Designing a minibinder against a DUF1836 domain-containing protein

The target is a DUF1836 domain-containing protein from Eubacteriales.

Target sequence: MGSSKVSMHEDILQFHCPRFEELPDLDLYMDQVLQVLDTHLYLFIEPGETRVMTKTMINNYVKHGIIYAPVKKKYTRYHLAYLIVVSFLKKVYSMQEISSLLQFQMISYPFERAYNYFCDELEQCLQATFTNQPISHHPATDEDLFAVHLIQHAIQSTVDKIYVQKSMDEVTRRILEKKESSS

Starting binder sequence: MHYWRDRLARELFAIFEEAERRYGGGDRDAEAEFLAERLTLEERQLAAFARSDNPVFREFRRAYAR

Predicted structure:
């Protein structure tokens, strides 16, 4: 009986991380920012939470210099891109670690290029991990190989955590099967 | 002579220092407007990192100060 289900988490396998040019190119108020994040990232809401990110979190990121401050309470597509990246990395990394990673990438590459590479690698990593296939990394051009490998590892660790979290219903089901079998 | 993308590094850091001089007492809305009038979006992000107490940015700044 070698017929395993491959389509578990079809929604994850079809996840599209919006590239920089796909993000709204107009200024947004906080509630609109939160709505955009919810729309794109609802699959990755933490267990027990109702949103990917809260107003309090975003205000805290501004306060600690993780992202630049809005002007007249309006946020830009750069804020959206940063917040998308932070929404994933925060699953594993501390605010200080995220700050260091973002600063290093910004020093190494123009932000739009780094962000789109993050999206490319995240999608491939999700697809490979949720199908138990090895990842084939996207090529990086004109690269500091250390910076590229660093973000690849940061993405992989985050995706591995998502895999475990998304598997909890199956874990519960299998525990119940084993208990019934041993009775 | 050191550059951050399209701007001499000394010019960029002088803007950061003036923002701190004018607004280091906590008027963040006025600071944000001041920076937006003078900086690109990427440079505004760099200004945010300059405000953070992060060793990566301190080493970056030291390299440009030399």
């Amino acid at each position: 009986m070698g017929s395993s289900k491959v389509s578990m988490h079809e929604d994850i396998l079809q996840f599209h991380c919006p590239r920089f040019e796909e993000l709204p190119d107009l200024d947004l108020y906080m509630d609109q920012v939160l709505q955009v994040l919810d729309t794109h990232l609802y699959l990755f809401i933490e267990p027990g939470e109702t949103r990917v990110m809260t107003k309090t979190m975003i205000n805290n990121y501004v306060k600690h210099g993780i992202i630049y401050a809005p002007v007249k309470k309006k946020y830009t597509r750069y804020h959206l891109a940063y917040l998308i990246v932070v929404s994933f990395l925060k699953k594993v990394y501390s605010m200080q670690e995220i700050s260091s990673l973002l600063q290093f990438q910004m020093i190494s590459y123009p932000f739009e290029r780094a962000y789109n590479y993050f999206c490319d690698e995240l999608e491939q990593c999700l697809q490979a991990t949720f199908t138990n296939q090895p990842i084939s990394h996207h090529p990086a051009t004109d690269e500091d190989l250390f910076a590229v490998h660093l973000i690849q590892h940061a993405i992989q660790s985050t995706v591995d955590k998502i895999y475990v979290q998304k598997s909890m219903d199956e874990v519960t089901r299998r525990i119940l099967e084993k208990k019934e079998s041993s009775s | 002579m050191h550059y951050w993308r399209d701007r001499l590094a000394r010019e960029l850091f002088a803007i950061f220092e003036e923002a701190e001089r004018r607004y280091g007492g906590g008027d963040r809305d006025a600071e944000a407007e001041f920076l937006a009038e003078r900086l690109t979006l990427e440079e505004r992000q760099l200004a945010a990192f300059a405000r953070s107490d992060n060793p990566v940015f301190r080493e970056f700044r030291r390299a440009y100060a030399r």

All structures and binding effects here are computed predictions, not experimental measurements.

Variant 1 makes the binder mutations p.Leu41Pro and p.Arg61Lys. Leu41, in helix 3, rests against target Tyr68 and Tyr78, while Arg61, in helix 4, has no lasting target contact. How does this compare with the starting design?

Prediction: Computed binding is essentially unchanged, so the starting design remains the current lead. Pro41 keeps Tyr78 but loses Tyr68, and Lys61 makes no lasting contact either.

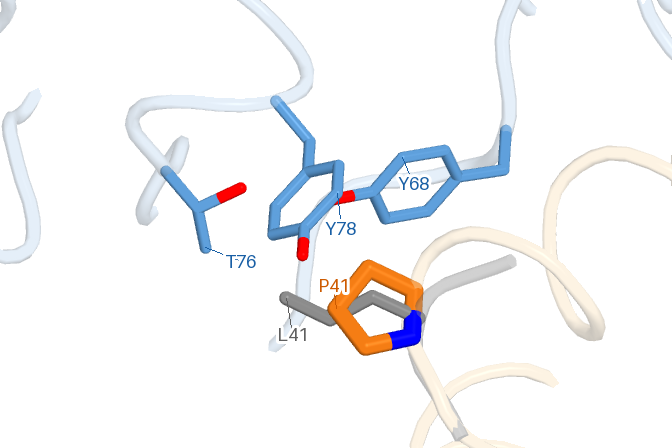
The p.Leu41Pro site with target Tyr68, Thr76 and Tyr78, showing the old side chain in gray, the new in orange and target residues in blue. Each close-up shows one of several predicted models, with close polar atoms joined by dashes; the text follows the consensus of the predictions, so the two can differ.

Variant 2 combines p.Leu8Pro, in a loop, with p.Ala65Gly, in helix 4. Neither original residue holds a contact with the target. What happens to binding?

Prediction: Computed binding goes up, and both mutations enter the current lead. The new residues also stay off the target, so contacts do not explain the gain.

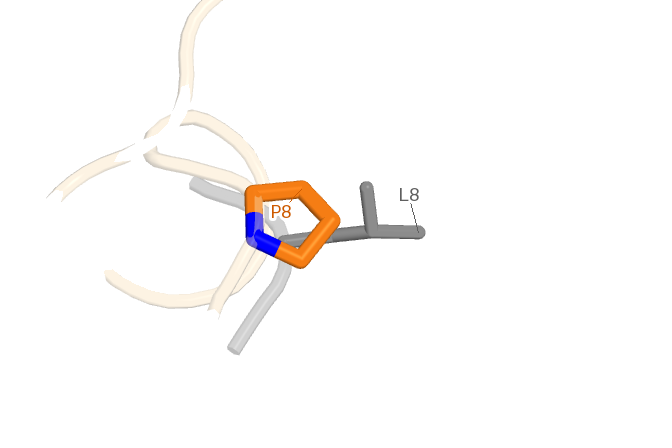
The p.Leu8Pro site, with no target residue near enough to draw.

Variant 3 changes two loop residues with p.Trp4Val and p.Asn54Ile. Trp4 lies against target Met106, and Asn54 hydrogen-bonds to target Ser100 and touches Gln103. What do branched hydrophobic residues do here?

Prediction: The modelled interaction gets much weaker. Val4 only grazes Met106, and binder Arg5 loses its hydrogen bonds to the backbone of target Met106 and Tyr109. Ile54, whose side chain cannot hydrogen-bond, shifts to target Gln96 and Ser99. Either site could be responsible.

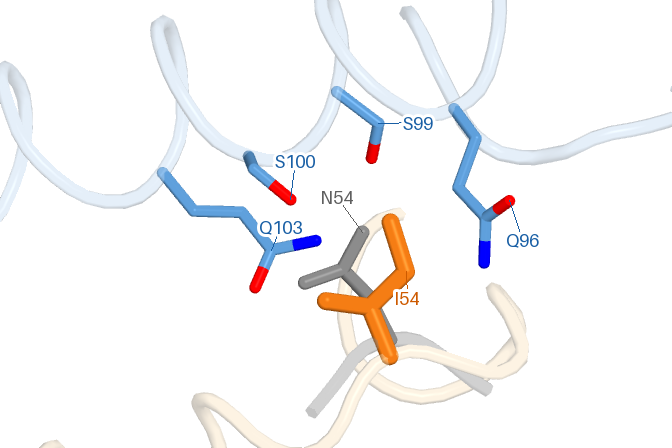
The p.Asn54Ile site with target Gln96, Ser99, Ser100 and Gln103.

Variant 4 pairs p.Leu41Pro with p.Arg44Gln in helix 3. Both original residues touch target Tyr68, and Leu41 also meets Tyr78. How does the pair fare?

Prediction: It is predicted to strengthen binding, and this variant becomes the current lead. Pro41 sits against Tyr78, Gln44 retains Tyr68, and binder Glu33 gains contact with target Lys72. Proline brought no gain in variant 1, which points toward Gln44, although the partner mutation and background differed.

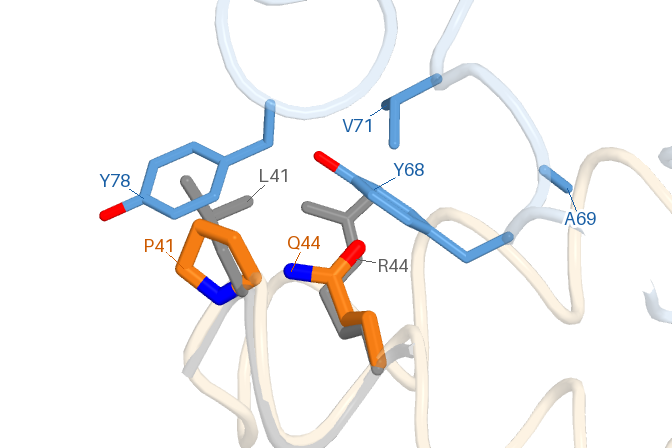
The p.Leu41Pro and p.Arg44Gln sites with target Tyr68, Ala69, Val71 and Tyr78.

Variant 5 carries p.Ala9Val in helix 1 and p.Asp29Glu in helix 2, where neither residue steadily contacts the target. Do slightly larger side chains matter?

Prediction: Computed binding holds about level, and the current lead stays. Val9 remains off the target and Glu29 just brushes target Lys73, probably too little to matter.

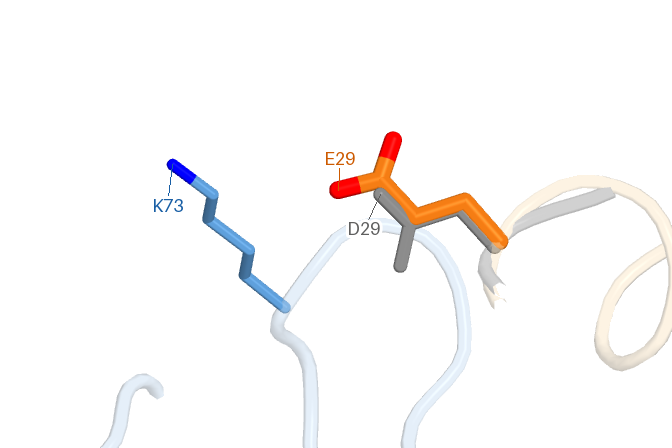
The p.Asp29Glu site with target Lys73.

Variant 6 introduces p.Glu42Asp and p.Phe60Leu. Glu42, in helix 3, lies against target Phe111 and hydrogen-bonds to its backbone. Phe60, in helix 4, leans on target Ile107. What follows from shortening both?

Prediction: Computed binding goes down sharply. Asp42 loses the hydrogen bond and sits near the like charge of target Glu112, while Leu60 no longer holds Ile107. Insufficient reach and repulsion may both contribute.

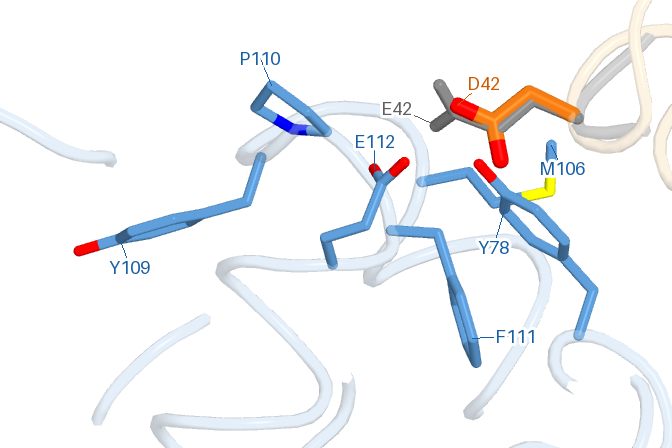
The p.Glu42Asp site with target Tyr78, Met106, Tyr109, Pro110, Phe111 and Glu112.

Variant 7 joins p.Trp4Gln to p.Phe60Leu, replacing the binder rings that touch target Met106 and Ile107, respectively. What is the effect?

Prediction: The pair is expected to reduce affinity greatly. Neither replacement keeps a lasting contact, and binder Arg5 loses its bond to the backbone of target Tyr109. The broad rings probably cover this hydrophobic patch better than flexible, smaller side chains.

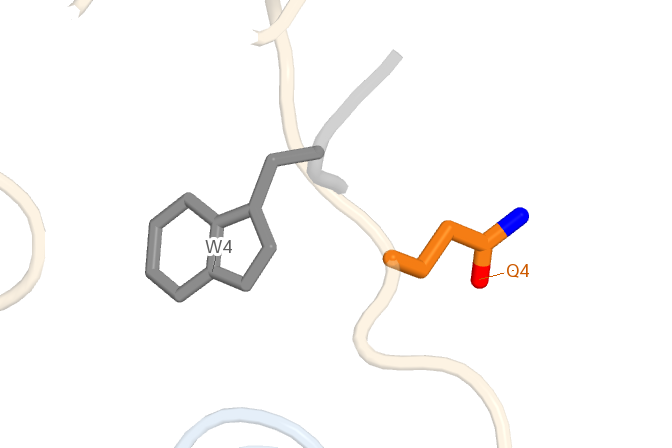
The p.Trp4Gln site, with the old binder overlaid on the new pose and no target residue near enough to draw.

Variant 8 contains p.Pro41Trp and p.Asn54Arg. Pro41 touches target Tyr78, and Asn54 bonds to target Ser100 beside Gln103. How does added bulk play out?

Prediction: It is predicted to diminish binding severely. Trp41 reaches target Tyr68, Tyr78, Tyr82 and Phe111, but Arg54 merely skims target Ser99. Binder Arg5 and Glu42 also lose hydrogen bonds to the target backbone. The extra aromatic contact may come at the cost of precise polar pairing.

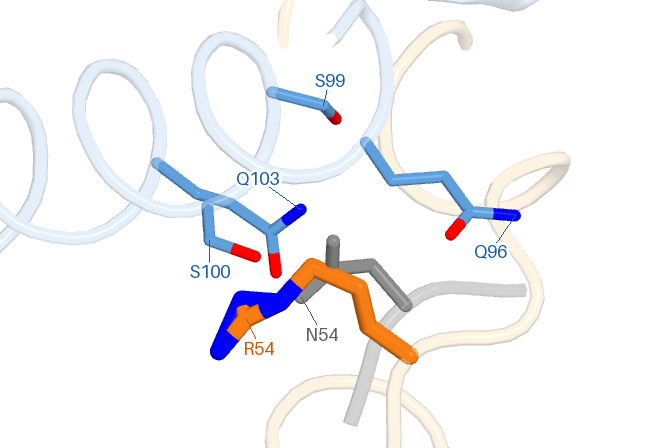
The p.Asn54Arg site with target Gln96, Ser99, Ser100 and Gln103.

Variant 9 makes p.Glu33Arg in helix 2 and p.Ala48Val in helix 3. Glu33 touches target Lys72, and Ala48 nestles against target Gly65 and Tyr68. Which way does binding move?

Prediction: The modelled interaction gets weaker. Arg33 leaves Lys72, as might be expected of like charges, and hardly reaches target Val71. Val48 adds target Ile67 to its contacts, but its branching may crowd a close fit.

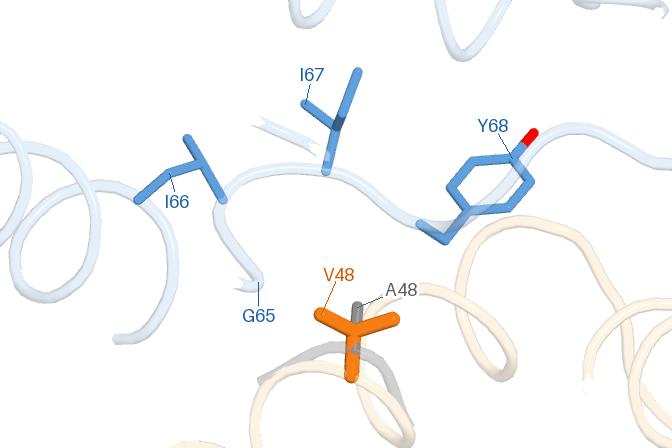
The p.Ala48Val site with target Gly65, Ile66, Ile67 and Tyr68.

Variant 10 uses p.Ala32Met and p.Ala48Gln. Ala32, in helix 2, lightly brushes target Ala69, Pro70 and Val71, while Ala48 meets target Gly65 and Tyr68. What do longer side chains bring?

Prediction: Computed binding goes down steeply. Met32 settles against Ala69 and Gln48 bonds to the backbone of target Val62, but binder Ser52 loses its hydrogen bond to target Gln103. Together with variant 9, this suggests limited room at position 48, though neither variant isolates it.

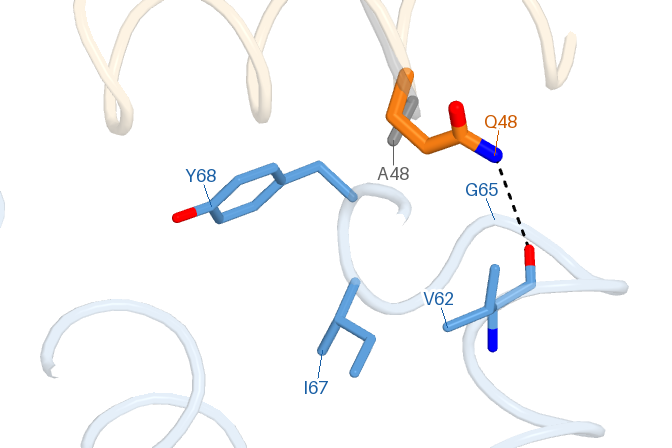
The p.Ala48Gln site with target Val62, Gly65, Ile67 and Tyr68.

Variant 11 combines p.Glu42Ile and p.Phe60Val. Glu42 bonds to the backbone of target Phe111, and Phe60 contacts target Ile107. How do these aliphatic replacements compare?

Prediction: They are predicted to weaken binding. Ile42 touches target Tyr78 and Phe111, and Val60 touches target Gln103 and Ile107. However, the Phe111 hydrogen bond is gone, as are binder Arg5's bonds to target Met106 and Tyr109. Nonpolar contact apparently fails to replace them.

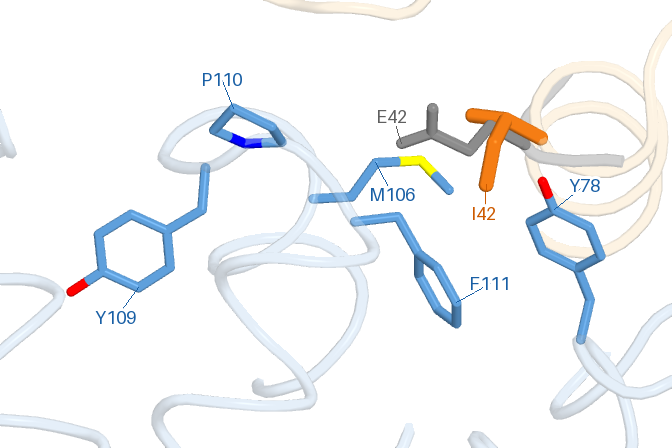
The p.Glu42Ile site with target Tyr78, Met106, Tyr109, Pro110 and Phe111.

Variant 12 has p.Arg5Val and p.Glu33Phe. Arg5, in a loop, hydrogen-bonds to the backbone of target Met106, Ile107 and Tyr109, and Glu33 meets target Lys72. What does removing both charges do?

Prediction: Computed binding goes down. Phe33 still touches Lys72, without the opposite charge, and Val5 loses hold of the target. Binder Trp4 gains a bond to the Met106 backbone, but this probably cannot match arginine, which can donate to several carbonyls at once.

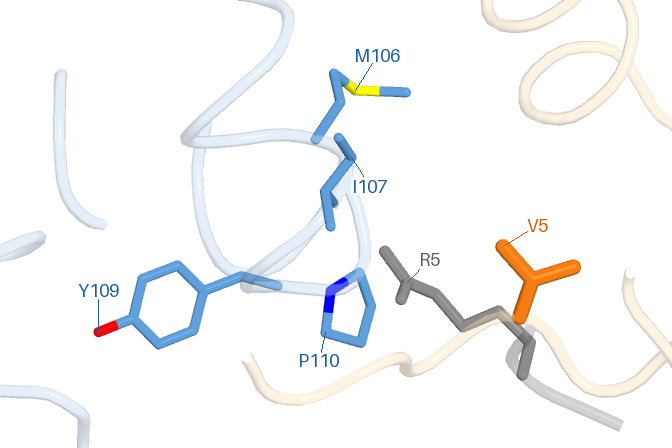
The p.Arg5Val site with target Met106, Ile107, Tyr109 and Pro110.

Variant 13 places p.Glu42Ile and p.Leu46Ile in helix 3. Glu42 bonds to target Phe111, whereas Leu46 makes only slight contact with target Met106. What is the result?

Prediction: The modelled interaction gets far weaker. No reliable bound arrangement emerges, so new contacts cannot be assigned. Isoleucine branches near the backbone, and having two close together may disturb the helix or its fit.

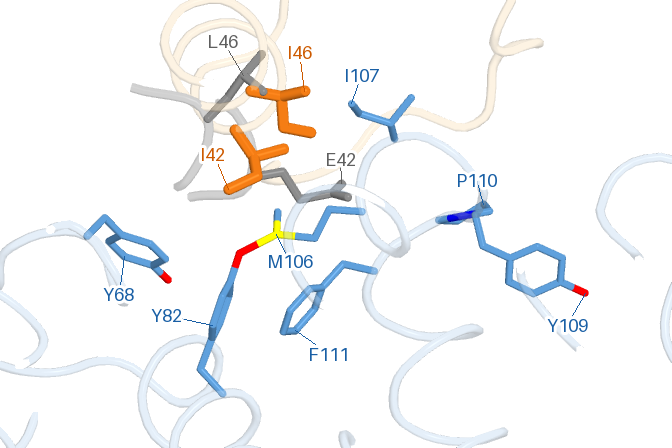
The p.Glu42Ile and p.Leu46Ile sites with nearby target residues, including Tyr68, Tyr82, Met106 and Phe111.

Variant 14 brings in p.Ala36Met and p.Gln45Tyr. Ala36, in helix 2, grazes target Val71. Gln45, in helix 3, bonds to the backbone of target Ile66 and Tyr68 and touches Ile67, Tyr82 and Met106. How does the exchange affect binding?

Prediction: It is expected to reduce affinity substantially. Met36 rests on Val71, and Tyr45 extends to target Phe111 and bonds to the backbone of target Tyr78. Yet the bonds to Ile66 and Tyr68 disappear. Glutamine's amide, both donor and acceptor, likely suits that stretch of backbone better.

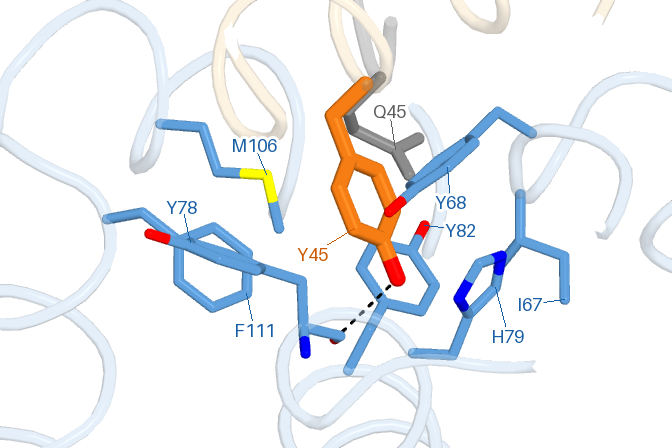
The p.Gln45Tyr site with nearby target residues, including Ile67, Tyr68, Tyr78, Tyr82, Met106 and Phe111.

Variant 15 pairs p.Gln44Arg with p.Val56Phe. Gln44 touches target Tyr68, and Val56, in helix 4, fits against target Ser100, Gln103 and Phe104. What changes?

Prediction: The pair is predicted to diminish binding. Arg44 adds a bond to the backbone of target Ala69, but binder Glu33 parts from target Lys72. Phe56 retains only Ser100, suggesting that the ring fits less well than valine.

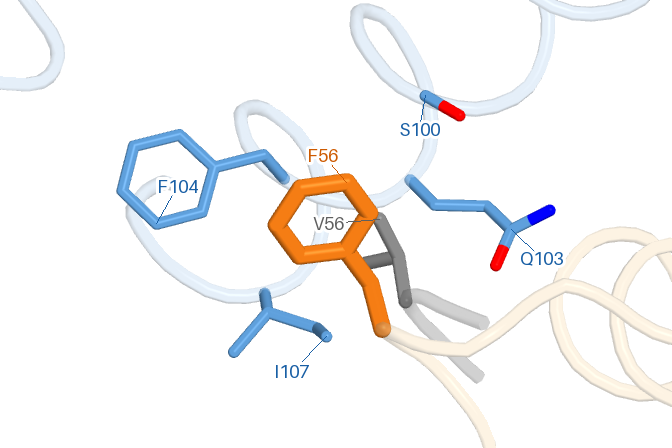
The p.Val56Phe site with target Ser100, Gln103, Phe104 and Ile107.

Variant 16 combines p.Trp4Phe and p.Gln44Arg, at residues touching target Met106 and Tyr68, respectively. How does this combination do?

Prediction: Computed binding goes down. Phe4 fails to hold Met106, and binder Arg5 loses its bonds to target Met106 and Tyr109, so tryptophan may help position its neighbor. Arg44 again bonds to target Ala69 while binder Glu33 loses target Lys72.

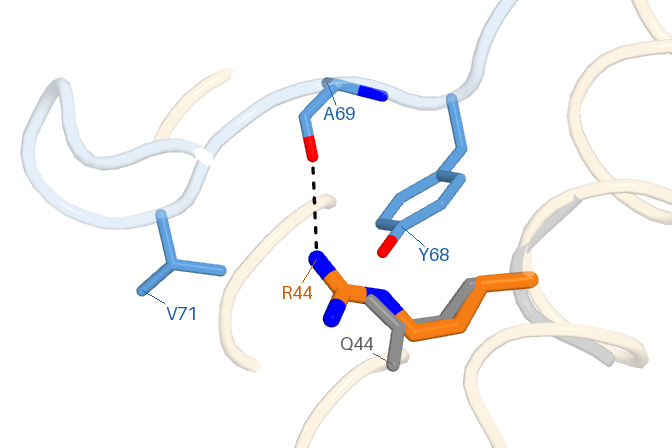
The p.Gln44Arg site with target Tyr68, Ala69 and Val71.

Variant 17 alters adjacent loop residues with p.Trp4Leu and p.Arg5Glu. Trp4 covers target Met106, and Arg5 bonds to the target backbone there and at Ile107 and Tyr109. How does the loop respond?

Prediction: The modelled interaction gets weaker. Neither new residue stays in contact, though binder His2 reaches target Pro110. Glutamate cannot donate hydrogen bonds to carbonyls, which likely contributes.

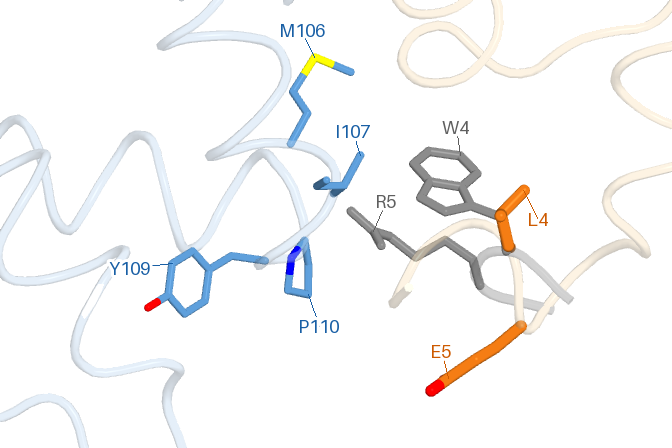
The p.Trp4Leu and p.Arg5Glu sites with target Met106, Ile107, Tyr109 and Pro110.

Variant 18 carries p.Trp4Phe and p.Pro41Leu, where Trp4 contacts target Met106 and Pro41 contacts target Tyr78. What is the outcome?

Prediction: The pair is predicted to weaken binding. Leu41 trades Tyr78 for target Tyr68, and Phe4 comes away from the target. Binder His2 bonds to the Met106 backbone, but Arg5 loses its bonds there and at target Tyr109. The resemblance to variant 16 suggests a role for the missing tryptophan.

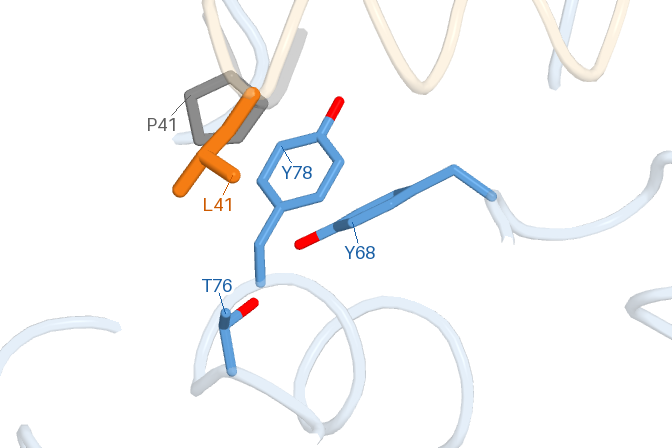
The p.Pro41Leu site with target Tyr68, Thr76 and Tyr78.

The best design overall is variant 4, carrying p.Leu8Pro, p.Leu41Pro, p.Arg44Gln and p.Ala65Gly. Its interface is modelled with confidence, and its predicted binding is far stronger than that of the starting design.

Final binder sequence: MHYWRDRPARELFAIFEEAERRYGGGDRDAEAEFLAERLTPEEQQLAAFARSDNPVFREFRRAYGR

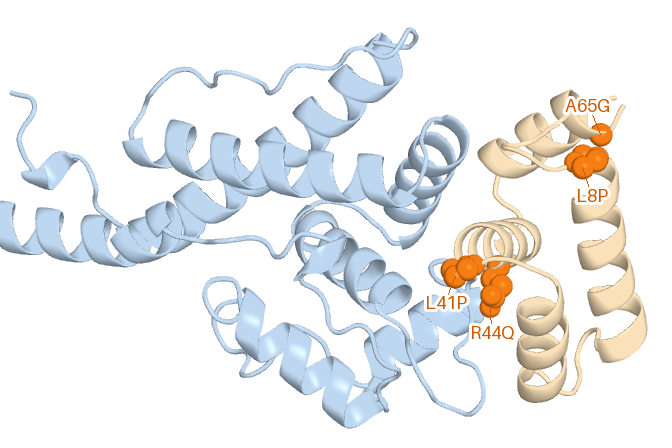
The final complex, with the target in pale blue, the binder in pale orange and side chains that differ from the start as orange spheres.

Because mutations came in pairs, individual preferences are inferences. The predictions favor polar side chains that reach the target's backbone: binder Arg5 at target Met106, Ile107 and Tyr109, Glu42 at Phe111, and Gln45 at Ile66 and Tyr68. They also favor the large binder rings Trp4 and Phe60 over target Met106 and Ile107, and compact Asn54 and Val56 near target Ser100 and Gln103. Binder Phe49, Ser52 and Phe57 engage Gln103 too, but were never varied.

Around target Tyr68 and Tyr78, the predictions favor binder Pro41, neutral Gln44 and small Ala48, with acidic Glu33 facing target Lys72. They argue against shortening Glu42, shrinking the rings at positions 4 and 60, or adding bulk at 45, 48, 54 and 56, especially when the new contacts displace existing hydrogen bonds.